A tyrosine on a helix near the amino terminus marked the center of the binding site on the target, a bacterial putative addiction module antidote protein. A tryptophan lay one turn away, with a loop before it and a second helix nearby. The binder was a 124-residue nanobody. All structures and outcomes below were computed, and none was checked by experiment.

Target sequence: MTNNKTWSEYRKSYLSDPEKAKSYLETAFEEFQTDDDRAALMLALRNVAEAQGGISKLAESVDMKRENLYRTLSEKGNPTLETLRDILNGLHLKIRLEPMVETS

Starting nanobody: QVQLVESGGGLVQPGGSLRLSCAASGFTFDKETMNWVRQPPGKGLEWVSAINSDGSSTYYADSVEGRFTIIRDNDKKMVYLQMTSLKTEDTAVYYCARVKIPPGREGRASFDPEGQGTQVTVSS

Predicted structure:
Amino acid sequence: MTNNKTWSEYRKSYLSDPEKAKSYLETAFEEFQTDDDRAALMLALRNVAEAQGGISKLAESVDMKRENLYRTLSEKGNPTLETLRDILNGLHLKIRLEPMVETS
Amino acid sequence: QVQLVESGGGLVQPGGSLRLSCAASGFTFDKETMNWVRQPPGKGLEWVSAINSDGSSTYYADSVEGRFTIIRDNDKKMVYLQMTSLKTEDTAVYYCARVKIPPGREGRASFDPEGQGTQVTVSS
């Protein structure tokens, strides 16, 4: 382990700000809607969870074992709609829809 | 309008020192984390350093830690990068930037420089 403050530490500090975390996840959901990259979305949720109090805290909130939540928030994760709702509630986020803009 | 104007680049010998400046306008500077990023010849952008809004936290890439120092002056709306012990590998166009970290695999981020940058060339 180096003594430097690395990019990962900077990202964690960045995402500890609730407004930055919100914008980050909004972008992740937007990108998923167009590129179908669920793995990137799951990892984005994990990055926010780690920055906002840690996976263990979130696991308690969603009544999951820590190991299972970590796996859910990995590249291979595919939570049910209900599990995703519970994760977002645990992160104190709600879904808001915007009309789609024309892409050309 | 947001403007970021980088200056202070030049040609310097290995082992030398250089201080880059970035003048900011058009946004609430003292509320923003500021970054230096660089683009070596023929390569993509590479993150160098960050400093939070009040200057209490600084961050450095492994390749520059111990050699570069990021400084901000909120009264003058300036960011600086003090570079020492320069190496040929430090040759790049340097940009200051406000970085939004887009989501991505492996924790990578993309950068959108807003200024023209300043060229640093380290050569014998």

Residues were numbered sequentially along each chain, without an antibody scheme. In the starting model, binder residues Thr33, Asn35, Trp47 and Ala50 surrounded target Tyr10, while the long CDR3 loop reached across both helices. Each candidate was made from the best design so far, the template, and compared with it.

The first candidate carried Y59I. Binder Tyr59 had rested against target Lys5, Glu9 and Tyr10 and hydrogen-bonded to Ser13. With Y59I, the predicted hold on the target loosened. No reliable pose emerged, but isoleucine plausibly lacked the reach and flat face of the ring.

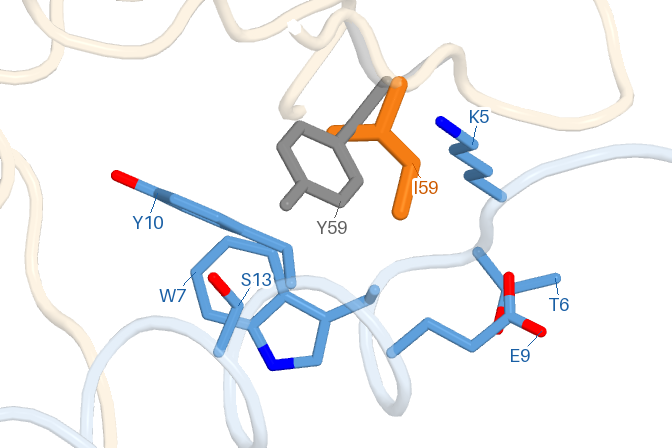
Y59I laid onto the earlier pose, with the old side chain in gray, the new one in orange and target residues, including Lys5, Glu9, Tyr10 and Ser13, in blue. Dashes in these pictures mark polar contacts in a single prediction; the discussion ignores those that don't recur across predictions.

Y59T replaced the same tyrosine with a small polar residue. When it was introduced into the template, modelled binding was weakened. The binder again could not be placed with confidence, suggesting that a hydroxyl on a short side chain was no substitute for tyrosine.

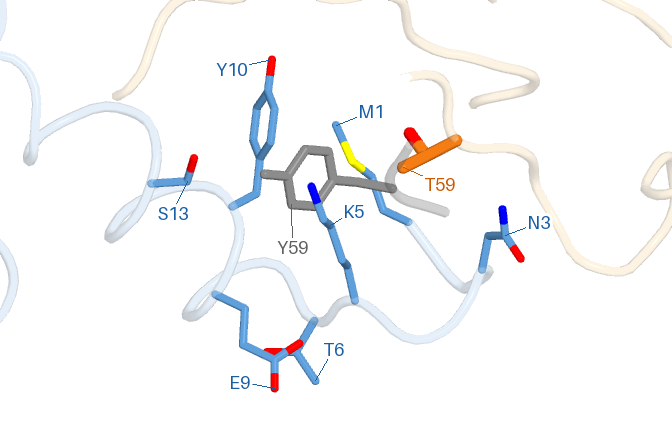
Y59T beside target Lys5, Glu9, Tyr10 and Ser13.

R105S altered a CDR3 arginine that had formed a salt bridge with target Asp37. Compared with the template, this candidate was predicted to bind better, and it became the new template. Ser105 only grazed target Trp7, but binder Glu106 gained a salt bridge with target Arg11. Releasing Asp37 may have let the loop settle more favorably.

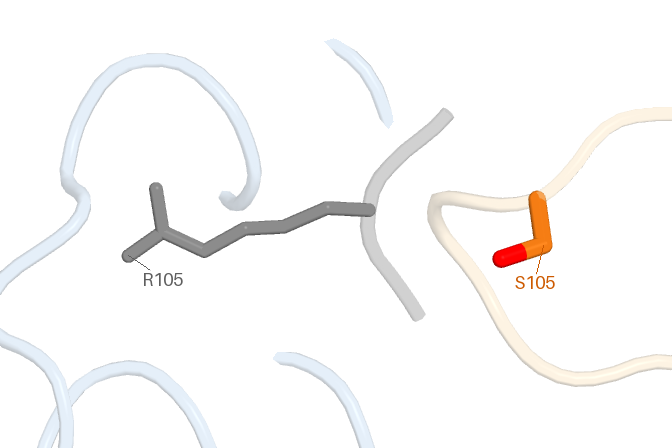
R105S, with the old binder laid onto the new pose.

P103T changed a binder proline that had sat against Tyr24, Thr27 and Ala28 on the target's second helix. Taken on its own, it appeared to disfavor predicted binding strongly, and it gave no dependable pose. Proline probably supplied both a compact nonpolar surface and a restrained backbone.

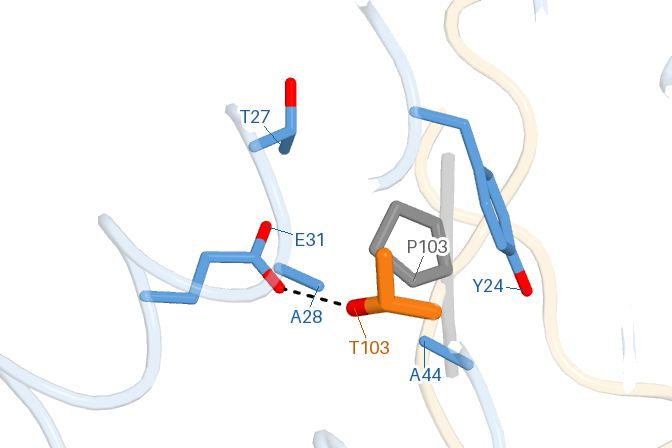
P103T near target Tyr24, Thr27 and Ala28.

S105R + G107D changed two binder residues that had each brushed target Trp7. With this pair, the computed hold loosened greatly, and the pose became uncertain. The starting design had docked with Arg105 and differed from this candidate only at position 107, so suspicion fell on Asp107. Its charge may have been unwelcome near target Glu31, Asp35 and Asp37, or the loop may have needed glycine's flexibility.

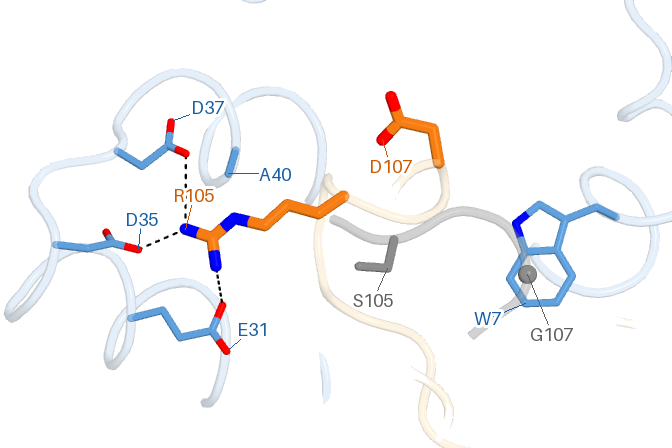
S105R + G107D with target Trp7, Glu31, Asp35 and Asp37.

Y59L returned to binder Tyr59, which in this template lay against target Lys5, Glu9 and Tyr10 without the bond to Ser13. When leucine was introduced, predicted binding was severely weakened, and no trustworthy pose remained. Together with isoleucine and threonine, it suggested that the aromatic ring mattered more than hydrophobicity alone.

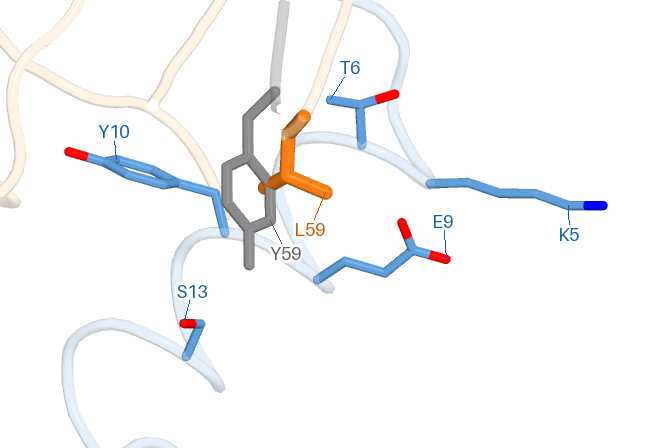
Y59L beside target Lys5, Glu9 and Tyr10.

In S57D + P102Y, binder Ser57 had hydrogen-bonded to target Lys5, and binder Pro102 had just reached target Tyr24. Set against the template, the candidate's modelled binding was judged better, and both mutations were kept. Asp57 formed a salt bridge with Lys5, and Tyr102 leaned on target Thr27. Binder Lys100 gained a hydrogen bond to target Ser23 and binder Arg108 a salt bridge with target Glu31, while the bridge from Glu106 to Arg11 disappeared. Charge pairing and added packing were both plausible causes, but their shares could not be separated.

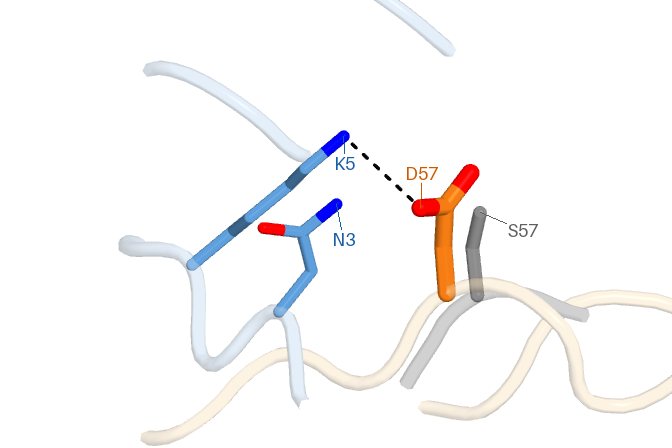
S57D with target Asn3 and Lys5.

S105R restored arginine where binder Ser105 had lightly touched target Trp7. By itself, it appeared to favor binding in the prediction, and it was carried forward. Arg105 also merely skimmed Trp7, so the contacts did not explain the gain. The bridge to target Asp37 did not return, hinting that the value of this arginine depended on the surrounding loop.

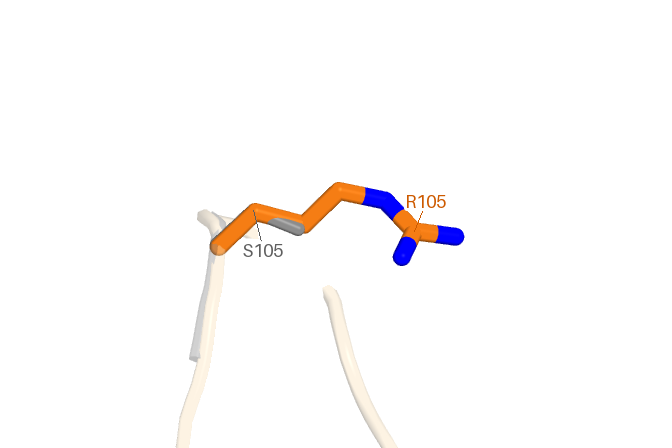
S105R in close-up.

K100W + P103Y enlarged two CDR3 residues. Lys100 had by now only fleeting contact with target Tyr14 and Ser23, while Pro103 lay on target Tyr24, Thr27 and Ala28. With both mutations, the predicted hold loosened sharply. The pose shifted: Trp100 met target Trp7, and Tyr103 hydrogen-bonded to target Glu31 and Asp35. Binder Asn35 and Val99 lost their packing against target Tyr10, as did binder Ile101 against Trp7. Either bulky ring, or both, may have levered the binder off these central contacts.

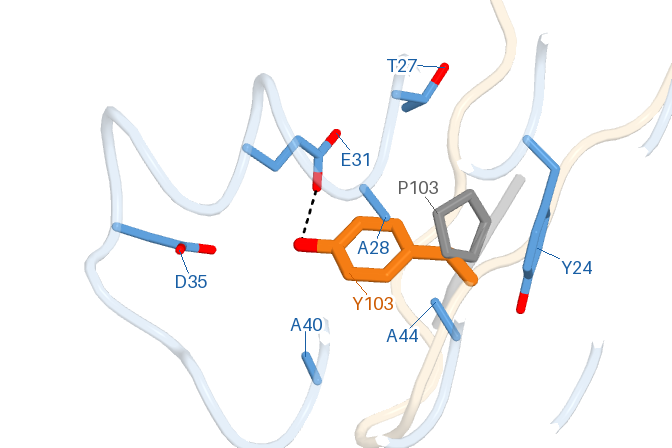
P103Y among target Tyr24, Ala28, Glu31 and Asp35.

E106D shortened a binder glutamate that now lay against target Trp7. When it entered the template, computed binding was greatly weakened. Asp106 found no stable contact, and binder Arg105 paired with target Asp37 again. Because the charge was unchanged, glutamate's extra methylene probably mattered for reaching the indole ring.

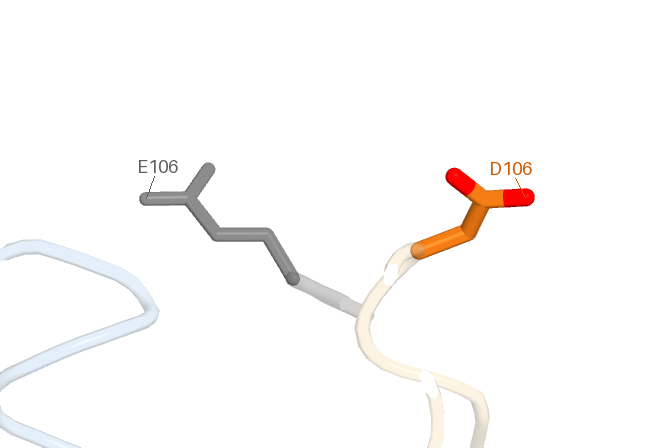
E106D, with the old binder laid onto the new pose.

I101V trimmed binder Ile101, which had nestled among target Trp7, Tyr10, Arg11 and Tyr14, with a backbone hydrogen bond to Tyr14. Against the template, its predicted binding was judged far worse. Val101 kept that bond and the packing with Trp7 and Tyr14 but lost Tyr10 and Arg11. Binder Asn35 and Val99 also stopped packing against Tyr10, and binder Glu106 left Trp7. One methyl group seemed to help seat the whole cluster.

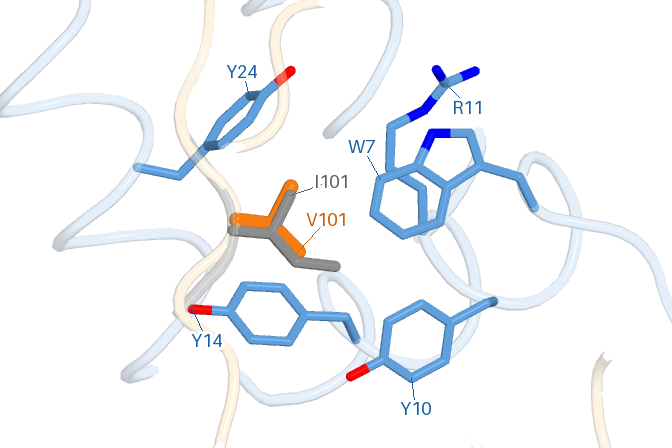
I101V among target Trp7, Tyr10, Arg11 and Tyr14.

K100H replaced the binder lysine at the fringe of target Tyr14 and Ser23. Taken alone, it appeared to disfavor modelled binding heavily. His100 only brushed Tyr14, binder Glu106 lost target Trp7, and the bridge from Arg105 to Asp37 returned. The faint local contacts could hardly explain so large an effect, which may have come from a rearranged loop.

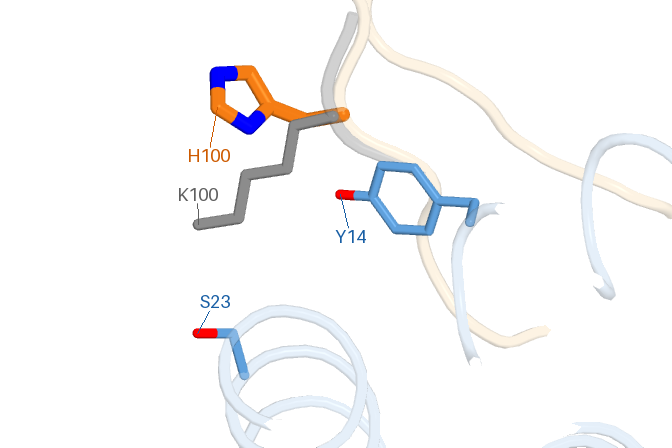
K100H near target Tyr14 and Ser23.

T33I enlarged a binder threonine that had flanked target Tyr10. With T33I, the expected hold became much looser. Ile33 reached target Ser13 and Tyr14 as well, and new salt bridges appeared elsewhere. However, binder Asn35 and Trp47 lost their packing with Tyr10, and binder Thr58 lost its backbone hydrogen bond to target Lys5. The larger side chain probably overfilled the space around Tyr10.

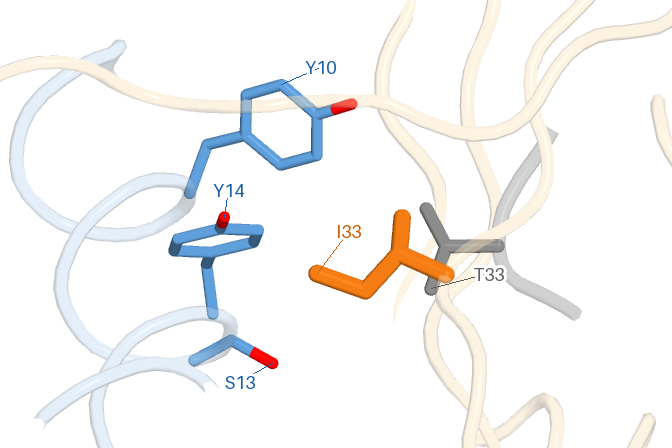
T33I beside target Tyr10, Ser13 and Tyr14.

Y102A removed a binder ring that made only light contact with target Tyr24 and Thr27 in this template. When alanine was introduced, predicted binding fell steeply. Ala102 retained a slight touch on Tyr24 but none on Thr27, and binder Glu106 came away from target Trp7. A methyl group was perhaps too small to support the loop against the second helix.

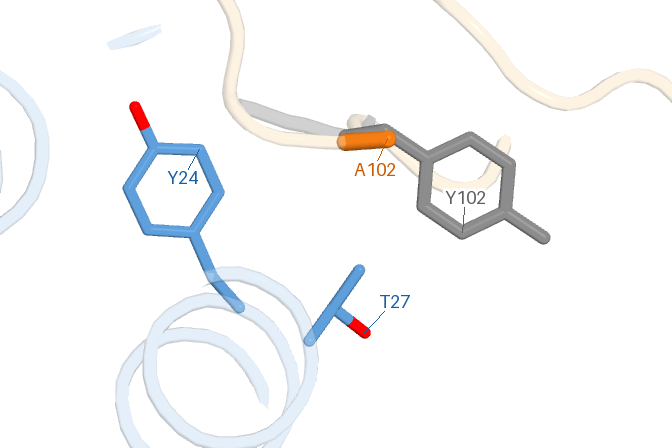
Y102A near target Tyr24 and Thr27.

T58V + I101V changed binder Thr58, whose backbone had bonded to that of target Lys5, along with the isoleucine lodged among target Trp7, Tyr10, Arg11 and Tyr14. Weighed against the template, its computed binding was far worse. Val58 preserved the backbone bond, while Val101 touched target Tyr24 but again missed Tyr10 and Arg11. I101V alone had caused a large drop, so the effect of T58V remained unknown.

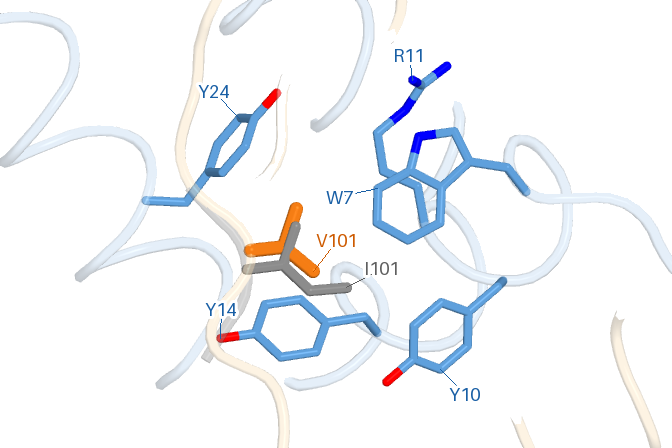
I101V with target Trp7, Tyr10, Arg11, Tyr14 and Tyr24.

G107L added a side chain where binder Gly107 had scarcely met target Trp7. On its own, it appeared to disfavor predicted binding. Binder Leu107 and Ala109 both settled against Trp7, but Glu106 lost its place there, and Arg105 bridged to target Asp37 and Glu75. As with aspartate, a side chain here may have altered a turn that suited glycine.

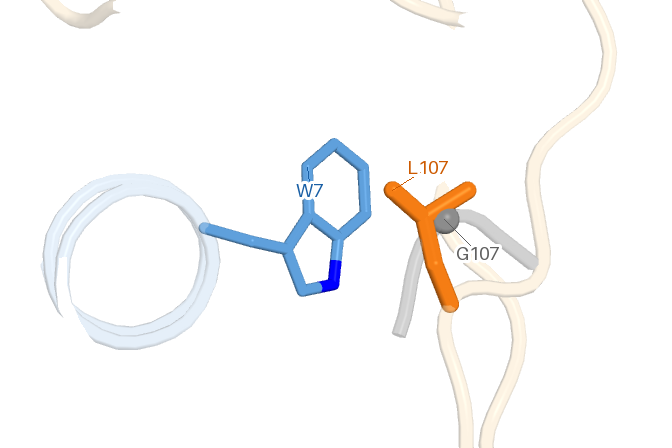
G107L beside target Trp7.

I101T put a polar residue where binder Ile101 had filled the space between target Trp7, Tyr10, Arg11 and Tyr14. With I101T, the modelled hold loosened drastically, and no credible pose was found. Threonine shared valine's short reach and probably added the cost of burying a hydroxyl.

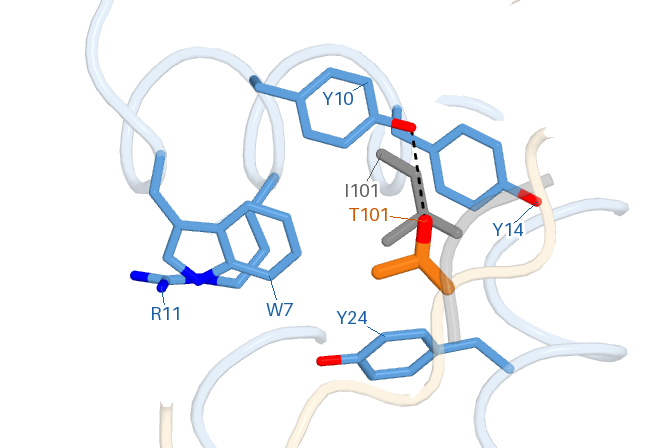
I101T among target Trp7, Tyr10, Arg11 and Tyr14.

Y102V exchanged the binder tyrosine that skimmed target Tyr24 and Thr27 for a compact branched residue. When it was introduced, predicted binding was improved, and the mutation was kept. Val102 pressed against Thr27, while binder Ile101 gained target Tyr24 and binder Pro103 gained target Ala44. Valine seemed large enough to reach the helix, unlike alanine, yet small enough to let its neighbors approach more closely than tyrosine had.

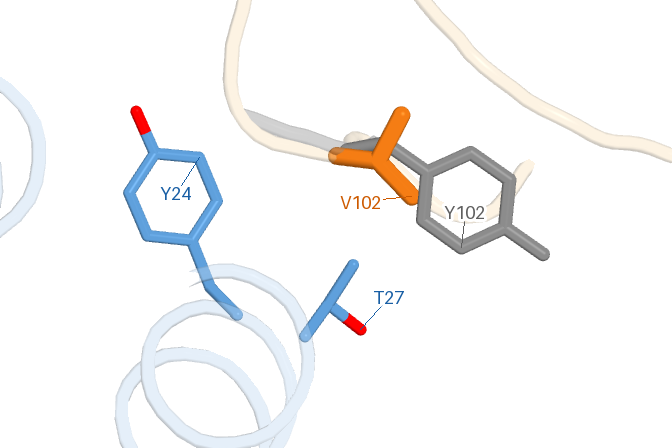
Y102V near target Tyr24 and Thr27.

This candidate was the best overall, with a confidently modelled interface and predicted binding far better than at the start. Its net mutations were S57D + P102V, since position 105 had returned to arginine.

Final nanobody: QVQLVESGGGLVQPGGSLRLSCAASGFTFDKETMNWVRQPPGKGLEWVSAINSDGSDTYYADSVEGRFTIIRDNDKKMVYLQMTSLKTEDTAVYYCARVKIVPGREGRASFDPEGQGTQVTVSS

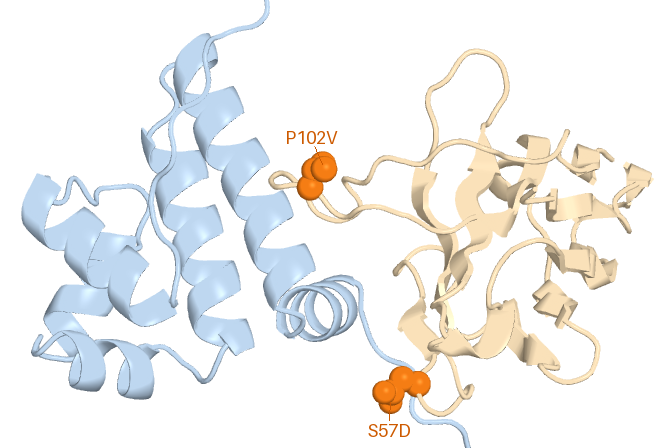
The final complex, with the target in pale blue, the binder in pale orange and the side chains that differ from the start as orange spheres.

The predictions favored a binder that fitted closely around the target's aromatic residues. Target Tyr10 was best enclosed by binder Thr33, Asn35, Trp47, Ala50 and Val99, with an aromatic ring at position 59 and the full length of isoleucine at 101, which also reached target Trp7 and Tyr14. Against the second helix, the models preferred compact nonpolar binder residues, valine at 102 and proline at 103. Elsewhere in CDR3 they favored lysine at 100, glycine at 107 and a glutamate at 106 long enough to lie on Trp7. At the rim, the best design paired binder Asp57 with target Lys5 and binder Arg108 with target Glu31, although neither pair was tested alone, and the backbone of binder residues 58 and 60 bonded to that of Lys5.

The predictions disfavored shortening binder residues 59, 101 or 106, cutting 102 down to alanine, adding bulk at 33 or 107, and replacing Lys100 or Pro103. Binder Arg105 was preferred only in a setting where it did not pair with target Asp37, a bridge that recurred in poorer candidates. In these models, extra salt bridges at the edge did not make up for lost packing around target Trp7 and Tyr10.